# Reshaping a nanobody against an Sm-like protein

The target is a putative snRNP Sm-like protein: MQKPLTVLNQTINRPVIVELKAGREYRGILDGYDPHMNLVLKNAEELVNNEVVRKLDLTIVRGDNVIYISP

The starting nanobody, numbered sequentially along its chain: EVQVVESGGGLVQPGGSLRLSCAASGFTFTADMVLYAWYRQAPGNQHERVAIILESGGAQYPDSVKGRFTISRDNAKNTGYLQMNSLKSEDTAVYYCARIDYSEETGEATKYWGQGTQVTVSS

In silico complex, binder last:
């Protein structure tokens, strides 16, 4: 198992799915990250209970809310 | 309204160094997180991002500049920096800074661009 930051580095400029607490999810292109797992996503969609609730040209997902990141 | 001004460009020989600055002002300040990024554009080419730095100091670089360029920031001065070492002729471009303000309320990150500073690497 590679470390999480190594996986993020390999995923720059590629699509990601980010699972958050409380049934929230983001999908977008990974554009940046930091050691705290704060993520910069472009062309992102926020989903709540599998329904798109916002479309965001650029957003940041706070690392303290992240449960799982899938490349 | 947020204003961004780049400085520090100029003419330098191959192998030389330059430090670019990105001074931001004019805030109405509700941003929950602030990032800086540097882009460049050479004539006939599309924009290329050469660095981004998040508020906690995480940074990413493309392979074309990794190991040679370093992005940094001074939050007390609302300024981002790009240290460029071991410059090559292919680094010749107009360099643009973007300040990126994120709002938890809207969920949006907004880019504020400067007008650019010319970097020319030539003997």

Every structure and binding outcome here comes from computational prediction, not from measurement.

## CDR3 and the strand around target Ile60

The first variant changes binder tyrosine 102 and alanine 109 to isoleucine. Tyr102 rests on target Ile60 and hydrogen-bonds to its backbone, while Ala109 touches target Leu58 and pairs with it backbone to backbone. Introducing these substitutions sharply decreases predicted affinity. No reliable binding pose emerges. Branched side chains may disturb the backbone pairing, though either substitution could be responsible.

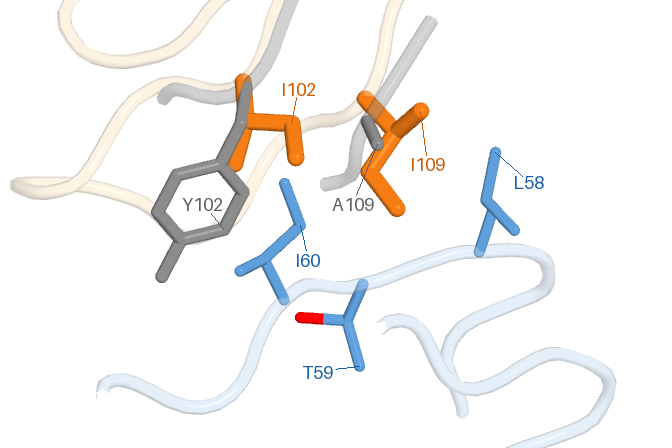
Tyrosine 102 and alanine 109 to isoleucine, overlaid on the earlier pose, with old side chains gray, new ones orange and target Leu58, Thr59 and Ile60 blue. Here and below, any dashes link polar atoms that lie close in one sampled model; the text goes by what most predictions agree on, which may be fewer bonds.

## CDR2 beside target Tyr33

Next come glycine 58 to asparagine and glutamine 60 to phenylalanine. Binder Gly58 grazes target Tyr33, Asp34 and Pro35, while Gln60 lies against target Ile12, Gly32 and Tyr33 and hydrogen-bonds to the Tyr33 backbone. In this binder, the pair is a predicted setback. Phe60 keeps the packing and Asn58 takes over the bond to Tyr33, but binder Ser56 and Tyr102 lose their hydrogen bonds to the target, which may explain the cost.

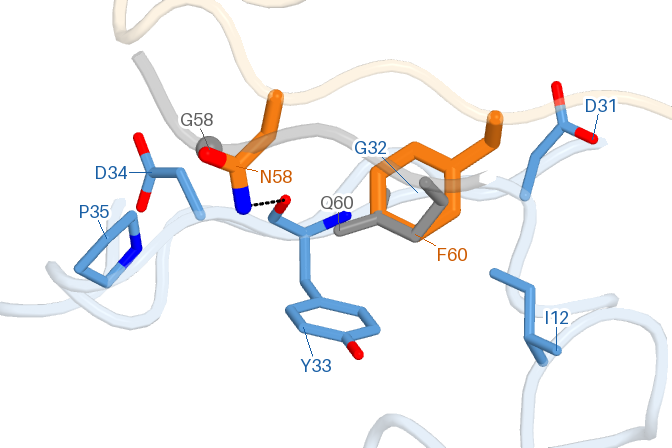
Glutamine 60 to phenylalanine and glycine 58 to asparagine, beside target Ile12 and Asp31 through Pro35.

Another variant changes the same residues beside target Tyr33: glycine 58 to aspartate and glutamine 60 to tryptophan. The modelled consequence is weakened binding. Trp60 preserves glutamine's contacts, but Asp58 sits against target Asp34, and binder Ser56 again loses its bond to that residue. Repulsion between the two acids plausibly contributes.

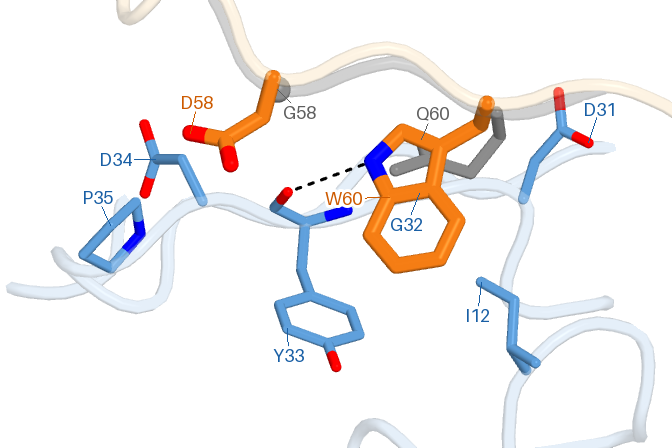
Glutamine 60 to tryptophan and glycine 58 to aspartate near target Ile12, Tyr33 and Asp34, with the old binder overlaid on the new pose.

## Across CDR2 and CDR3

Serine 56 to alanine comes with glycine 107 to alanine. Binder Ser56 hydrogen-bonds to target Asp34, and the Gly107 backbone bonds to target Thr59. This variant is predicted to bind far less strongly than the running best, still the starting design. It has no convincing pose. The missing hydroxyl could matter, as could the loss of glycine's backbone freedom.

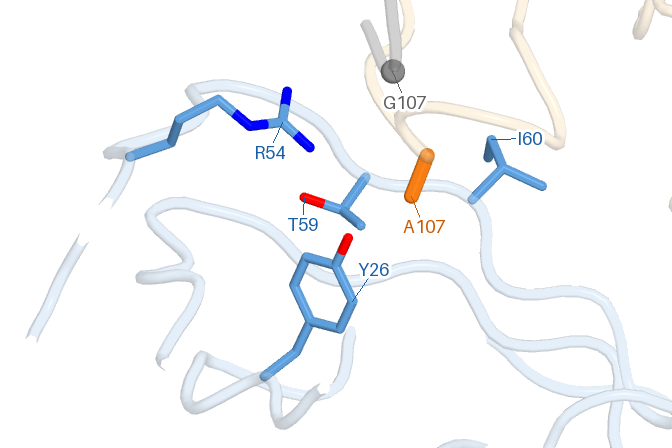
Glycine 107 to alanine, with target Tyr26, Arg54, Thr59 and Ile60.

Glutamine 60 to isoleucine and alanine 109 to tyrosine alter the binder's contact points around target Tyr33 and Leu58, respectively. Introducing them greatly lowers computed affinity. The binder cannot be placed with confidence. Tyrosine may be too large where the backbones meet, but this pair cannot separate the two effects.

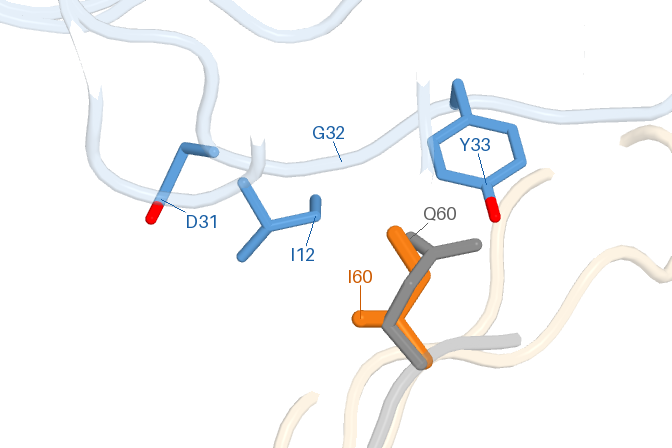
Glutamine 60 to isoleucine, overlaid on the earlier pose beside target Ile12, Asp31, Gly32 and Tyr33.

The next substitutions are leucine 54 to phenylalanine and aspartate 101 to valine. Binder Leu54 nestles against target Tyr33, Asp34, Asn38 and Val40, whereas Asp101 has no lasting target contact. Together they are a predicted improvement for binding, and both carry forward into the running best.

Phe54 retains leucine's partners and adds target Gly32, while binder Ala109 now also touches target Thr59 and Ile60. A broad aromatic ring probably covers this strand surface more fully, although Val101 could contribute indirectly by shaping CDR3.

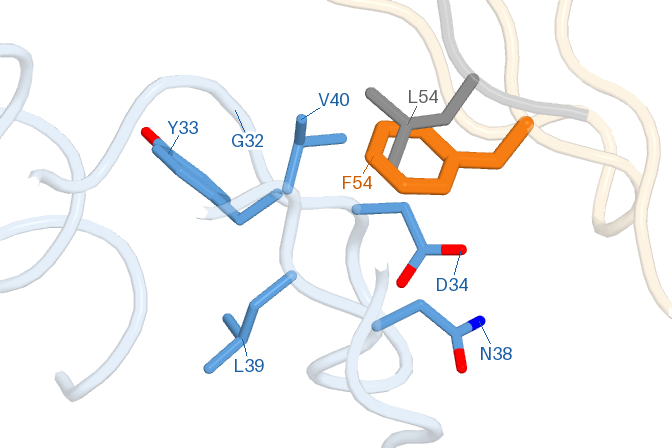
Leucine 54 to phenylalanine, among target Gly32, Tyr33, Asp34, Asn38, Leu39 and Val40.

## Around target Leu58

Alanine 109 to serine adds a hydroxyl to the binder residue that pairs with the target Leu58 backbone and touches Leu58, Thr59 and Ile60. The expected consequence is weaker binding. Ser109 bonds to the target Ile60 backbone instead, and binder Thr106 and Gly107 lose their backbone bonds to target Arg54 and Thr59. Satisfying the hydroxyl seems to pull the loop out of alignment.

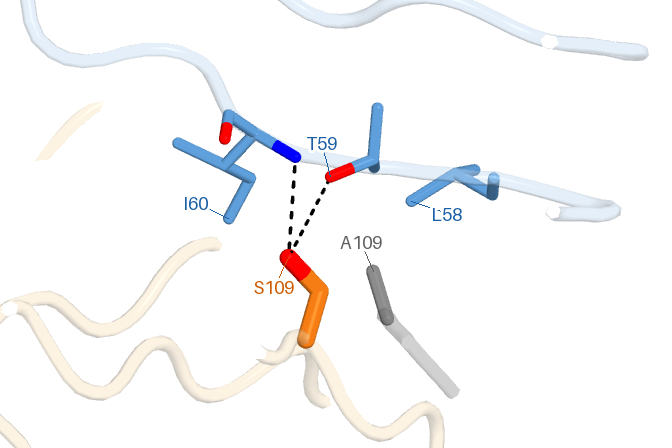
Alanine 109 to serine, beside target Leu58, Thr59 and Ile60.

Lysine 111 to arginine replaces a binder side chain that leans on target Leu58. In the model, this variant binds about as strongly as the running best, so lysine stays. Arg111 keeps that contact and adds a salt bridge to target Asp31. Binder Arg49 already pairs with that acid, so a second positive partner may add little.

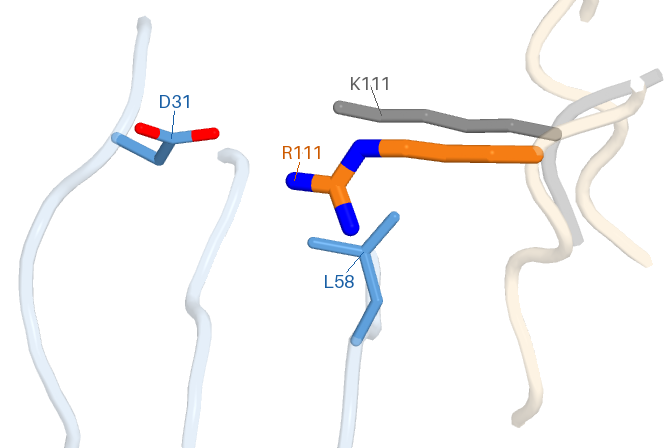
Lysine 111 to arginine, with target Asp31 and Leu58.

Serine 56 to lysine and alanine 109 to tyrosine replace the binder's hydrogen-bond partners for target Asp34 and Leu58. Introducing both causes a large drop in predicted affinity. No dependable pose remains, so there is no telling whether lysine could pair with Asp34. Tyr109 is a suspect, having now appeared in two steep losses.

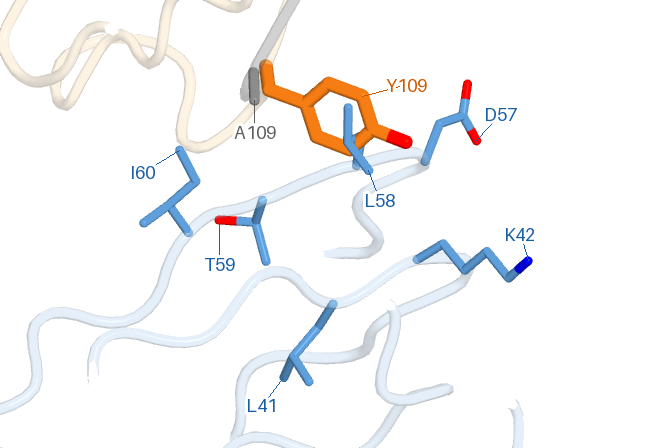
Alanine 109 to tyrosine, overlaid on the earlier pose near target Leu41, Lys42 and Asp57 through Ile60.

Alanine 109 to tyrosine then appears alone, replacing the methyl group tucked against target Leu58, Thr59 and Ile60. Introduced into this binder, it is a major setback for modelled binding. The pose is again uncertain. This substitution could by itself account for both earlier losses involving it, most likely because the ring cannot fit while the backbones stay paired.

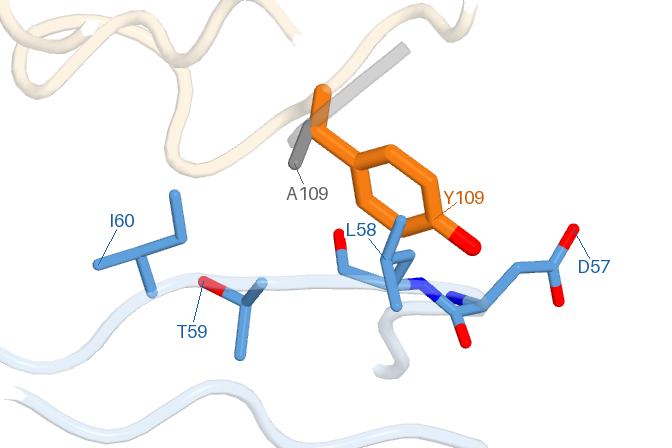
Alanine 109 to tyrosine, superimposed on the earlier pose beside target Asp57, Leu58, Thr59 and Ile60.

## The small residues facing target Asp34 and Thr59

Glycine 58 to aspartate now accompanies glycine 107 to asparagine. Binder Gly58 brushes target Asp34 and Pro35, and Gly107 bonds through its backbone to target Thr59. The computed consequence is greatly weakened binding. No trustworthy pose is available to explain it. Since an earlier Asp58 variant keeps a pose, suspicion leans toward Asn107, though the backgrounds differ.

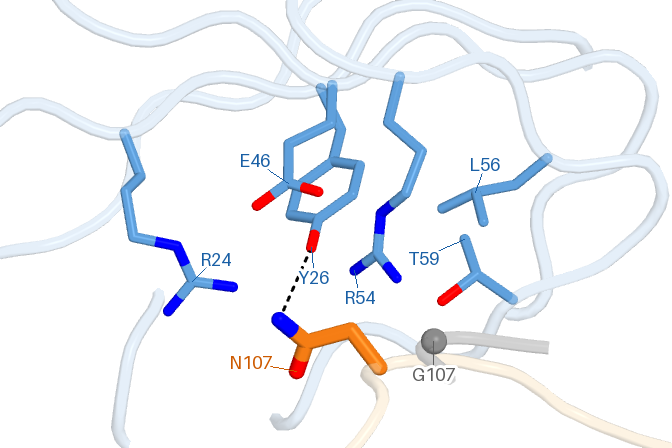
Glycine 107 to asparagine, near target Tyr26, Arg54, Leu56 and Thr59.

On its own, glycine 58 to asparagine adds a side chain where the binder only skims target Asp34 and Pro35. This variant is expected to bind less strongly than the running best. Asn58 settles against both residues and nothing else is lost, so the contacts do not explain the decline. Perhaps the loop prefers a shape that glycine adopts more easily.

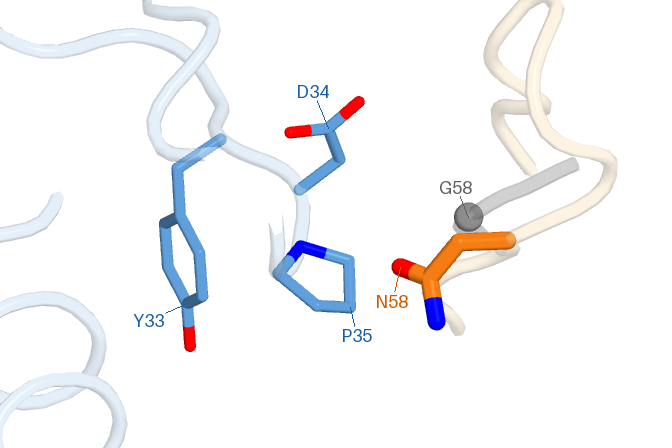
Glycine 58 to asparagine, beside target Tyr33, Asp34 and Pro35.

Serine 56 to tyrosine and glycine 107 to threonine enlarge the binder residues bonded to target Asp34 and Thr59. Introducing them decreases predicted affinity. Tyr56 finds no stable partner, while Thr107 keeps the backbone bond and adds a hydrogen bond to target Arg54. Position 107 can evidently hold a side chain, but loop strain or the lost Asp34 bond may outweigh the gain.

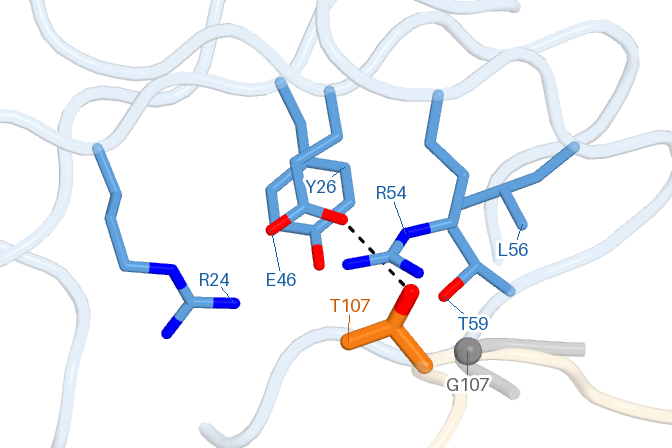
Glycine 107 to threonine, near target Tyr26, Arg54, Leu56 and Thr59.

## Over target Ile60 and Tyr33

Serine 56 to isoleucine is paired with tyrosine 102 to arginine. In the running best, Ser56 bonds to target Asp34, and Tyr102 simply rests on target Ile60. The pair is a neutral change for predicted binding and is not kept. Ile56 only grazes target His36, while Arg102 lies along target Ile60 and Arg62 and bonds to the Ile60 backbone. These gains may offset the lost serine bond, or that bond may be worth little.

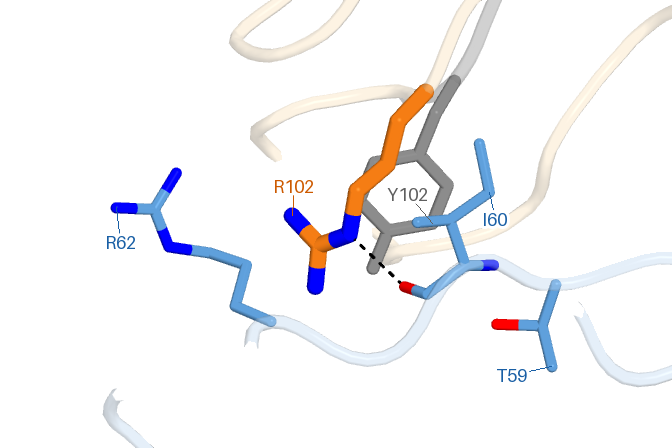
Tyrosine 102 to arginine, with target Thr59, Ile60 and Arg62.

Next are tyrosine 102 to phenylalanine and serine 103 to aspartate. Binder Tyr102 covers target Ile60, and Ser103 has no consistent target partner. The predicted consequence is strengthened binding, and both substitutions join the running best.

Phe102 still covers Ile60, and Asp103 makes no steady contact. Elsewhere, the backbones of binder Asp32 and Glu105 gain hydrogen bonds to target Arg62 and Arg54, respectively. The loops may be seating better, though neither substitution can take sole credit.

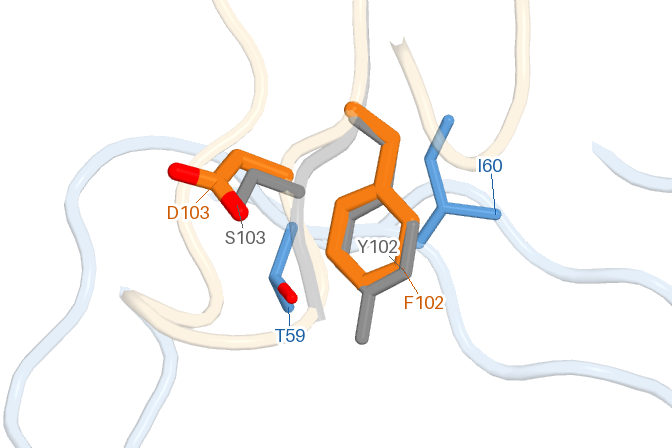
Tyrosine 102 to phenylalanine and serine 103 to aspartate, beside target Thr59 and Ile60.

Glutamine 60 to leucine changes a binder residue that, at this stage, touches target Tyr33 and bonds to its backbone. The modelled variant appears to bind more strongly than the running best, and replaces it. Leu60 gives up the hydrogen bond and lies against target Gly32 and Tyr33. A nonpolar group may be cheaper to bury here than an amide. Phenylalanine, tryptophan and isoleucine at this position each came with another suspect substitution, so those losses do not contradict that reading.

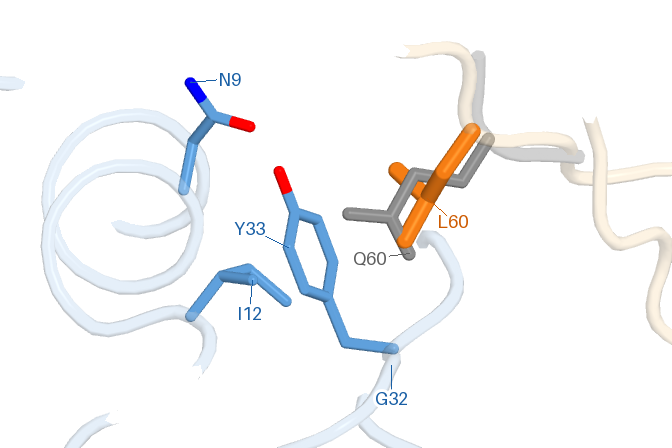
Glutamine 60 to leucine, with target Asn9, Ile12, Gly32 and Tyr33.

## The whole interface

The best design overall carries Phe54, Leu60, Val101, Phe102 and Asp103. Its interface is modelled with confidence, and its predicted binding is far better than that of the starting nanobody.

Its sequence is: EVQVVESGGGLVQPGGSLRLSCAASGFTFTADMVLYAWYRQAPGNQHERVAIIFESGGALYPDSVKGRFTISRDNAKNTGYLQMNSLKSEDTAVYYCARIVFDEETGEATKYWGQGTQVTVSS

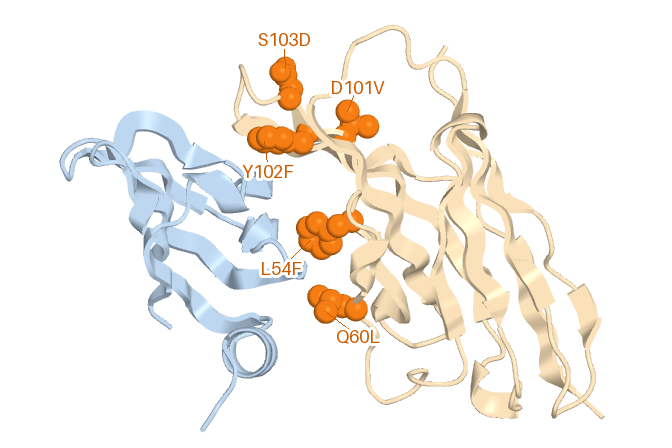
The final complex, with the target pale blue, the binder pale orange and side chains that differ from the start as orange spheres.

The predictions favor a binder that holds two strand regions. At the first, they favor an aromatic residue at binder position 54, spanning target Gly32 to Asp34, Asn38 and Val40, and a leucine at position 60 against target Gly32 and Tyr33. Binder Arg49 and Ser56 supply positive and polar partners for target Asp31 and Asp34.

At the second, they favor a CDR3 backbone that hydrogen-bonds to target Arg54, Leu58 and Thr59, with a small, nonpolar alanine at binder position 109. Hydrophobic binder residues Met33, Leu35 and Phe102 gather around target Ile60, and the acidic Glu104 pairs with target Arg62.

They disfavor tyrosine's bulk or serine's hydroxyl at binder position 109, and every variant that replaces binder Gly58 or Gly107 fares worse, even when it gains contacts. The modelled preference is for snug nonpolar packing, with small residues left where the chains run close.